The target is the Activator of Hsp90 ATPase homologue 1/2-like C-terminal domain-containing protein from Paenibacillaceae, and the binder is a nanobody.

Target sequence: MSDVGIKREIFIEAKPSTIFSYFTDAAKLCLWLGQQAKLEPAESGRIEIDMNGHDIVLGTFKTIDPYERIVFTWGWKGSDVHPPGSSIVDIALKPDAGGTWLHLQHSSVPESERECHEDGWNRNLPQLRDVLTNDGTIGQGA

Starting nanobody, numbered sequentially along the chain: DVQLQASGGGSVQAGGSLRLSCVASQNIFSFNVLGWYRQVPGSQRERVALIGRKATIFAGSVEGRFTISRDNAKNSIYLQMNNLKPEDSAVYYCRAFYGGSYWGQGTQVTVSS

Computed backbone of the complex, before any changes:
Amino acid sequence: MSDVGIKREIFIEAKPSTIFSYFTDAAKLCLWLGQQAKLEPAESGRIEIDMNGHDIVLGTFKTIDPYERIVFTWGWKGSDVHPPGSSIVDIALKPDAGGTWLHLQHSSVPESERECHEDGWNRNLPQLRDVLTNDGTIGQGA
Amino acid sequence: DVQLQASGGGSVQAGGSLRLSCVASQNIFSFNVLGWYRQVPGSQRERVALIGRKATIFAGSVEGRFTISRDNAKNSIYLQMNNLKPEDSAVYYCRAFYGGSYWGQGTQVTVSS
Repeated sequence: MSDVGIKREIFIEAKPSTIFSYFTDAAKLCLWLGQQAKLEPAESGRIEIDMNGHDIVLGTFKTIDPYERIVFTWGWKGSDVHPPGSSIVDIALKPDAGGTWLHLQHSSVPESERECHEDGWNRNLPQLRDVLTNDGTIGQGA
Repeated sequence: DVQLQASGGGSVQAGGSLRLSCVASQNIFSFNVLGWYRQVPGSQRERVALIGRKATIFAGSVEGRFTISRDNAKNSIYLQMNNLKPEDSAVYYCRAFYGGSYWGQGTQVTVSS
């Protein structure tokens, strides 16, 4: 049974291993999520993402299955409503012809923050896709 | 609409340096990612470097030789190219990600043996 969390799916014209590295390498992560990060990409490893110089995500990796799945916890430093460790982001990577389907589920998000996080994923996931797409639009530039 | 203007190309001997500039018509603080690509006639464009607000990544072939920076006050990004090789000869394009992809006009870099 699907839970009541946020669910998104997006097709990315890149290999699962390439996409996976954008969740586990701090410099690559910050090309689509936040501005600076500290990542320890192993089970129980810490996650810290500075989103904008003020809002800090803190969490831990729960599952790292190269190159199929990444699960980590999410919460806001100093938040009573959405404290560190209180919500879970589950990423599944499914190869398909020409690329990879990315399935994201962000569960246990407080109802008061649901819309904000939905808006965030709606902005961040296309950015990840655009950065990772081997730009078949070469020649569409000015 | 976003407009990008690349400049700074030219001819240099192998081992030389060049600095490319790209000026945006819009405040680049609004973009999370900008970058440089290059194209040799008959080939597809290849990614050279990307810069987020703080993070950078490079193509393996230029890592250690090129650096990328952004100056939000001047609405500009730069590509410093050191220890240039003939294989670096190409037309260089800047790119901005802003709800899609925006490209500058190219600037030619030619490296002689």

The target's site combines helical residues, including Ala27, Leu31, Asp130 and Val131, with a strand carrying Gln35 and Gln36. All structures here are computer-generated, and their binding effects are predicted, not measured. Each design is built on and compared with the current lead, initially the starting nanobody.

Is binding lost with L50M, A55T and T56N? Yes, it is predicted to decline sharply. In the binder's CDR2, Leu50 rests against the target's Leu31, Ala55 meets Ala27, and Thr56 grazes Ala27. The new design finds no reliable binding arrangement. Flexible or polar side chains may suit this hydrophobic patch poorly, but no single replacement can be blamed.

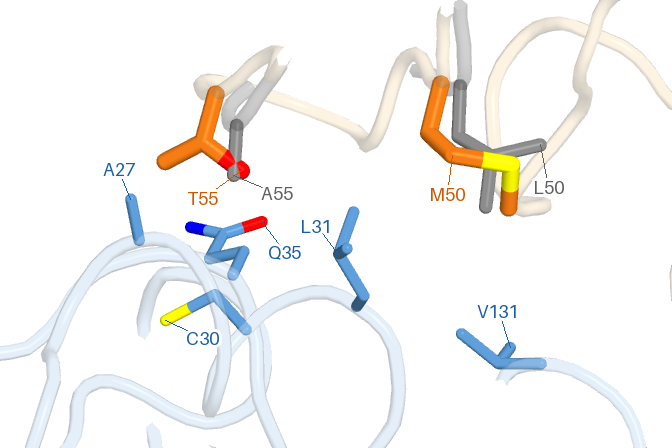
A55T and L50M near the target's Ala27, Cys30 and Leu31, with old side chains gray, new ones orange and target residues blue. Dashes in these pictures mark polar contacts in a single prediction; the description keeps to bonds found in a majority of the models.

Should I expect N32Y, V33A and I57V to boost binding? Yes, a large boost is predicted. In CDR1, Asn32 had no lasting contact, whereas tyrosine lies against the target's Leu31, Trp32, Leu33 and Gln127 and hydrogen-bonds to the backbone from Trp32 to Gly34. The binder's smaller Ala33 eases off target Leu31, while Val57 in CDR2 keeps Ala27 and Leu31 and adds Lys28. Tyrosine's broad ring and polar tip plausibly help, though the replacements are not separated. All are carried forward.

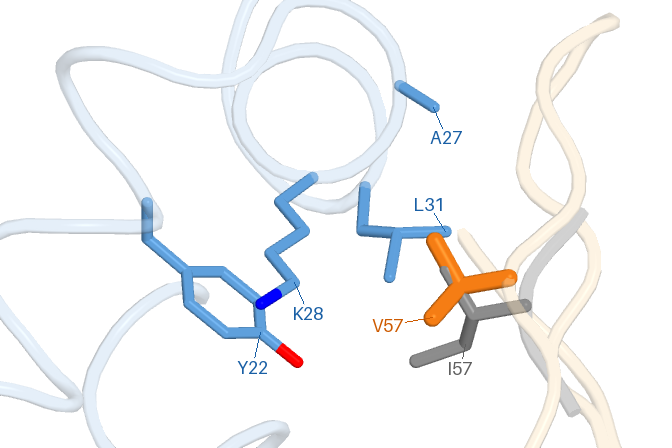
I57V beside the target's Ala27, Lys28 and Leu31.

Would the binder bind better or worse after T56A and G99D? Better, according to the prediction. Position 56 only brushes the target's Ala27 before and after, and position 99 in CDR3 makes no stable contact either way. The binder shifts, however, and its Tyr32 now hydrogen-bonds to the backbone of target Gln127 and meets Val131, while its Arg45 loses a bond to Asn134. The benefit seems indirect, and this design becomes the current lead.

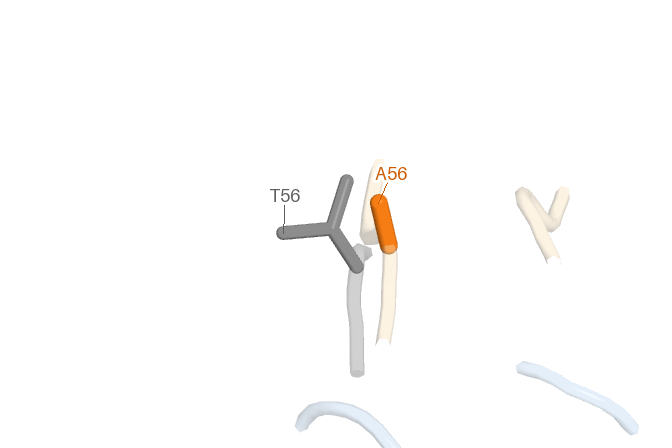
T56A, with no target residue close enough to draw.

Suppose someone swapped in S30D, L34A and A55V. Would that be an upgrade? No, it is a large predicted downgrade. CDR1 positions 30 and 34 stay clear of the target, while Val55 adds target Cys30 to its Ala27 contact. The binder moves and gains hydrogen bonds elsewhere, but its Tyr32 loses the Gln127 bond and Val131 contact, and Val57 leaves Lys28. Those losses may outweigh the gains.

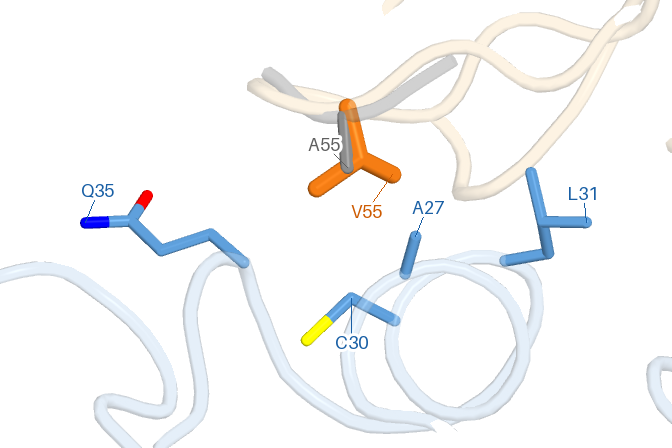
A55V near the target's Ala27, Cys30 and Gln35.

Should L34A, F58Y and Y98R be avoided? As a set, yes: predicted binding drops steeply. None of these binder positions holds a steady contact before or after. Yet Tyr32 loses its hold on the target's Gln127 and Val131, and a new backbone bond between binder Gly100 and target Asp130 apparently cannot compensate. Residues outside the interface may influence how the loops sit.

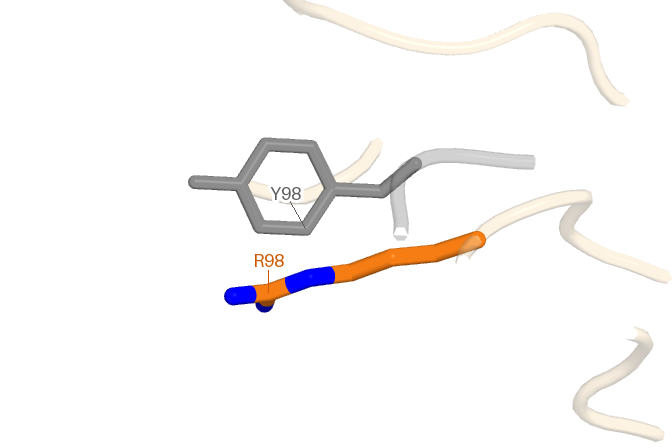
Y98R, with no target residue within drawing range.

After Y32H, R53Y and F97L, does the binder bind more or less avidly? Less avidly, the prediction suggests. Tyr53 in CDR2 keeps arginine's contact with the target's Gln35, and Leu97 in CDR3 keeps phenylalanine's with Asp130 and Val131. His32 still meets target Gln127 but loses the hydrogen bond and Val131. Its shorter reach is a plausible cause, although the other replacements may contribute.

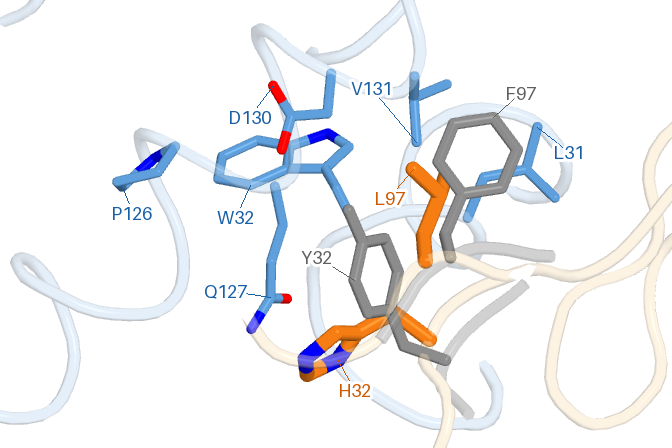
Y32H and F97L near the target's Gln127, Asp130 and Val131.

Is binding lost with R53K and R95K? No, it is predicted to be preserved. Both replacements keep a positive charge, and the binder's Lys53 still lies against target Gln35. In CDR3, Lys95 gives up arginine's hydrogen bond to the backbone of target Thr133, which therefore looks dispensable. The current lead stays.

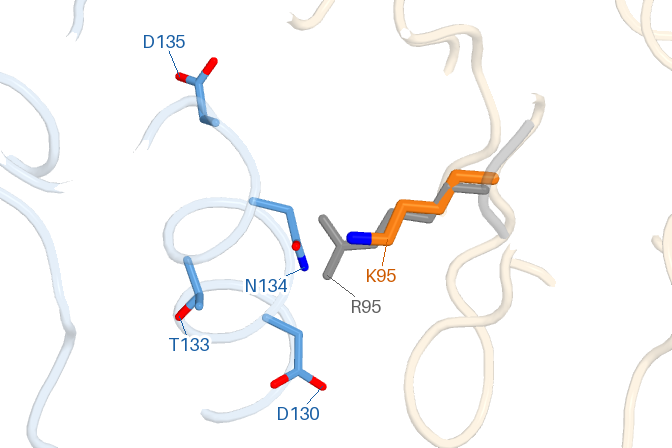
R95K near the target's Asp130, Thr133 and Asn134.

Should I expect K54F, F97G and G100F to boost binding? No, expect a steep decline, with no convincing complex modelled. The binder's Lys54 lay along the target's polar Gln35 and Gln36, Phe97 covered Asp130 and Val131, and Gly100 skimmed Asp130. Removing the ring at 97 could leave a gap, while the new rings may fit their more polar surroundings poorly.

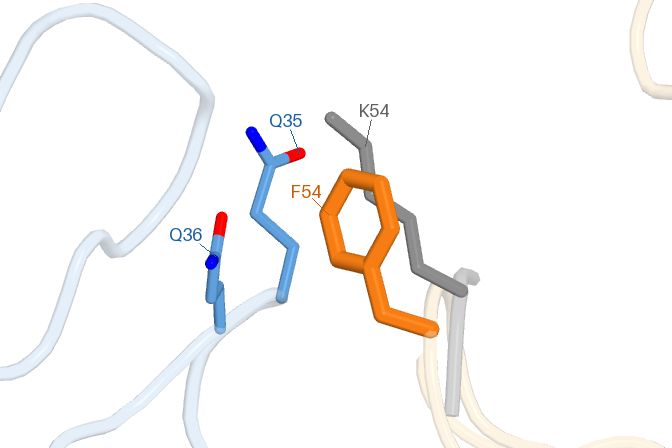
K54F beside the target's Gln35 and Gln36.

Would the binder bind better or worse after Y32K, A33I and L50F? Much worse, the prediction says, and its placement becomes uncertain. Lysine lacks the ring and hydroxyl that binder Tyr32 offered to target Gln127 and Val131. The binder's Ala33 and Leu50 both adjoin target Leu31, so enlarging them together may overcrowd that spot.

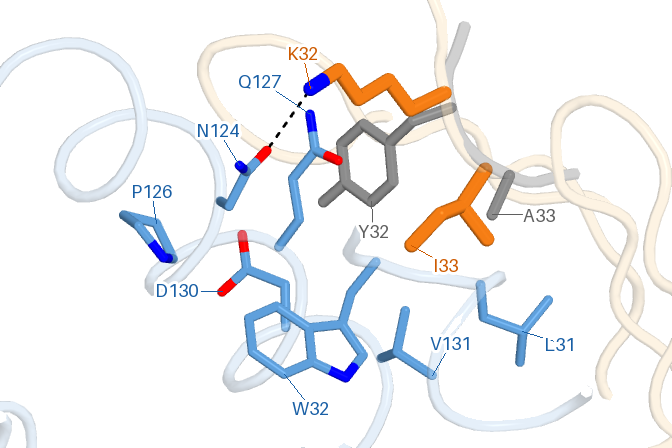
Y32K and A33I near the target's Leu31, Gln127 and Val131.

Suppose someone swapped in I28T and L34A. Would that be an upgrade? No, the prediction is more of a wash. Neither CDR1 position engages the target before or after, and the current lead stays. L34A appeared in earlier sharp declines, so its effect evidently depends on the accompanying replacements, or those were responsible.

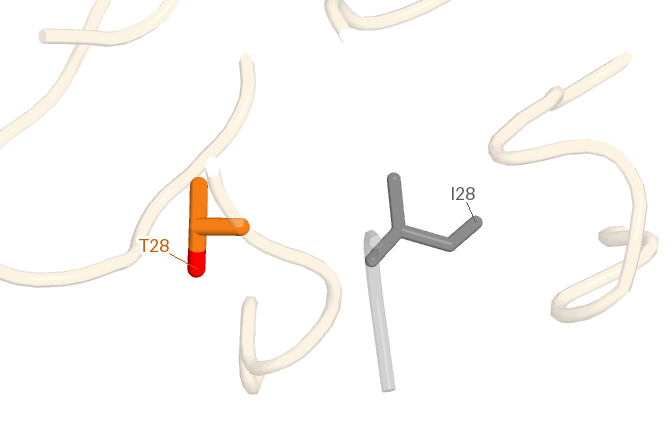
I28T, with the old binder laid onto the new pose and no target residue near enough to draw.

Should Y32F, R95K and G100D be avoided? Together, yes: predicted binding falls a long way. The binder's Phe32 keeps target Gln127 and Val131 but, lacking a hydroxyl, loses the hydrogen bond. Lys95 again lets go of target Thr133, which was tolerated before. Asp100 loses glycine's light touch on target Asp130, perhaps through charge repulsion. Suspicion thus falls on Y32F, G100D or both.

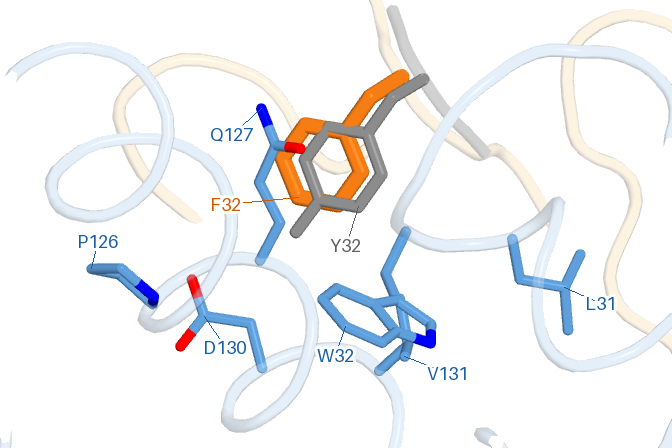
Y32F beside the target's Gln127 and Val131.

After G52L, F97P and G100I, does the binder bind more or less avidly? Far less avidly, it seems, as modelling yields no dependable complex. The binder's Gly52 sat lightly against target Cys30 and Leu31, and Gly100 against Asp130, where branched side chains may lack room. Proline also removes Phe97's ring from target Val131 and could distort CDR3.

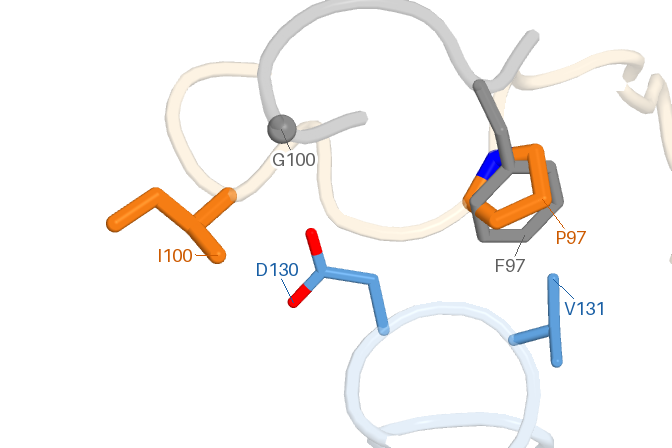
F97P and G100I laid onto the earlier design's pose, near the target's Asp130 and Val131.

Is binding lost with F29S, S30D and A55V? No, a gain is predicted. CDR1 positions 29 and 30 remain out of contact, while the binder's larger Val55 keeps target Ala27 and also reaches Gln36. S30D and A55V fared badly alongside L34A, so context matters, and the contacts do not fully explain the reversal. This design becomes the current lead.

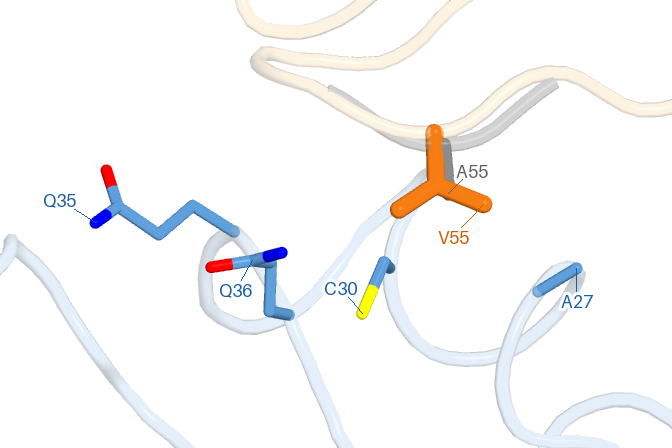
A55V beside the target's Ala27 and Gln36.

Should I expect Y32E, A33Q and G100K to boost binding? No, a large decline is predicted, with no trustworthy fit. Glutamate removes the binder's ring from target Gln127, glutamine puts a longer polar group by hydrophobic Leu31 and Val131, and lysine adds bulk by Asp130. Any attraction between that lysine and aspartate appears insufficient.

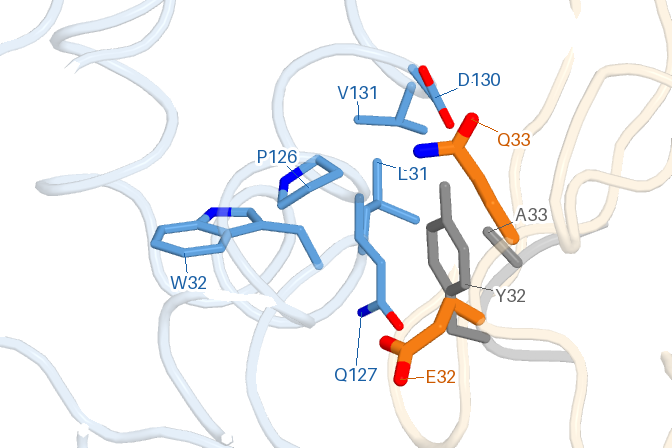
Y32E and A33Q laid onto the earlier design's pose, near the target's Leu31, Gln127 and Val131.

Would the binder bind better or worse after Y32D, I51Y and K54N? Far worse by prediction, and it has no clear position on the target. The binder's Asp32 is probably too short to copy tyrosine's bond to target Gln127. Tyr51 adds bulk where isoleucine only grazed target Leu31, and Asn54 shortens the side chain that lay along Gln35 and Gln36.

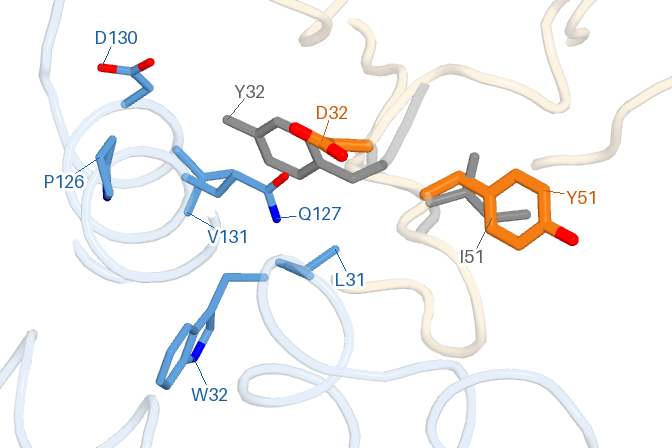
Y32D and I51Y laid onto the earlier design's pose, near the target's Leu31 and Gln127.

Suppose someone swapped in V57F and F97Y. Would that be an upgrade? No, it is a major predicted downgrade, without a credible complex. The binder's Val57 nestled among target Ala27, Lys28 and Leu31, where a ring may be too large. Tyr97 adds a hydroxyl to the ring that met target Asp130 and Val131. Either replacement could be responsible.

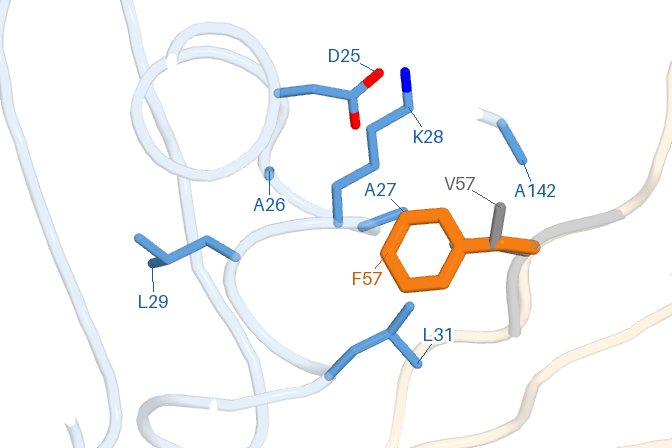
V57F laid onto the earlier design's pose, near the target's Ala27, Lys28 and Leu31.

Should Y32P, L50N and G52H be avoided? In combination, yes: predicted binding drops heavily and no reliable arrangement emerges. Proline cannot supply tyrosine's hydrogen bond to target Gln127. The binder's Asn50 brings a polar group to target Leu31, and His52 may crowd Cys30 and Leu31.

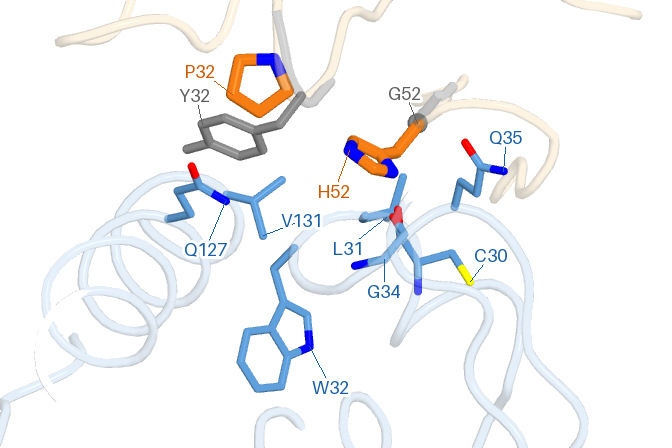
Y32P and G52H laid onto the earlier design's pose, near the target's Cys30, Leu31 and Gln127.

The best design overall carries F29S, S30D, N32Y, V33A, A55V, T56A, I57V and G99D. It has a confidently modelled interface and is predicted to bind far better than the starting nanobody.

Final sequence: DVQLQASGGGSVQAGGSLRLSCVASQNISDFYALGWYRQVPGSQRERVALIGRKVAVFAGSVEGRFTISRDNAKNSIYLQMNNLKPEDSAVYYCRAFYDGSYWGQGTQVTVSS

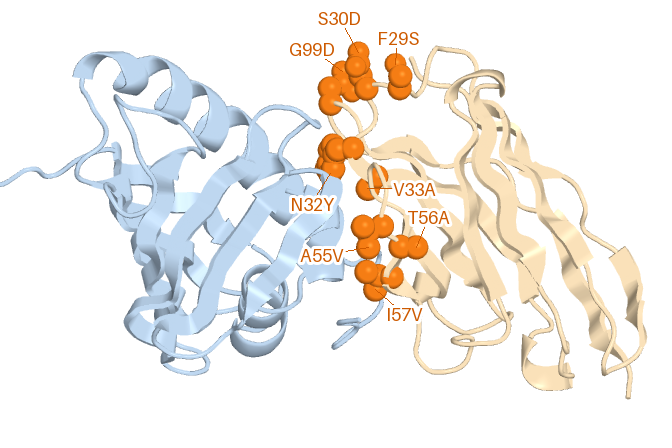
The final complex, with the target pale blue, the binder pale orange and side chains that differ from the start as orange spheres.

For this target, the predictions favor tyrosine at binder position 32, resting on target Gln127 and hydrogen-bonding to its backbone. They favor aliphatic side chains at the target's Ala27 and Leu31 patch, supplied by Leu50, Val55 and Val57, and Phe97 over target Asp130 and Val131. Long side chains at binder positions 53 and 54 follow the target's Gln35 and Gln36, with arginine or lysine acceptable at 53. In the framework, Arg47 hydrogen-bonds to target Tyr22 and Trp103 to Asp135, though neither was varied.

The predictions disfavor designs that replace the binder's Tyr32, Leu50 or Phe97, put a ring at 57, or enlarge Ala33, Gly52 or Gly100. Because these replacements always came with others, each individual warning is an inference. Even positions that never touch the target deserve care, since changing them can shift the modelled interface.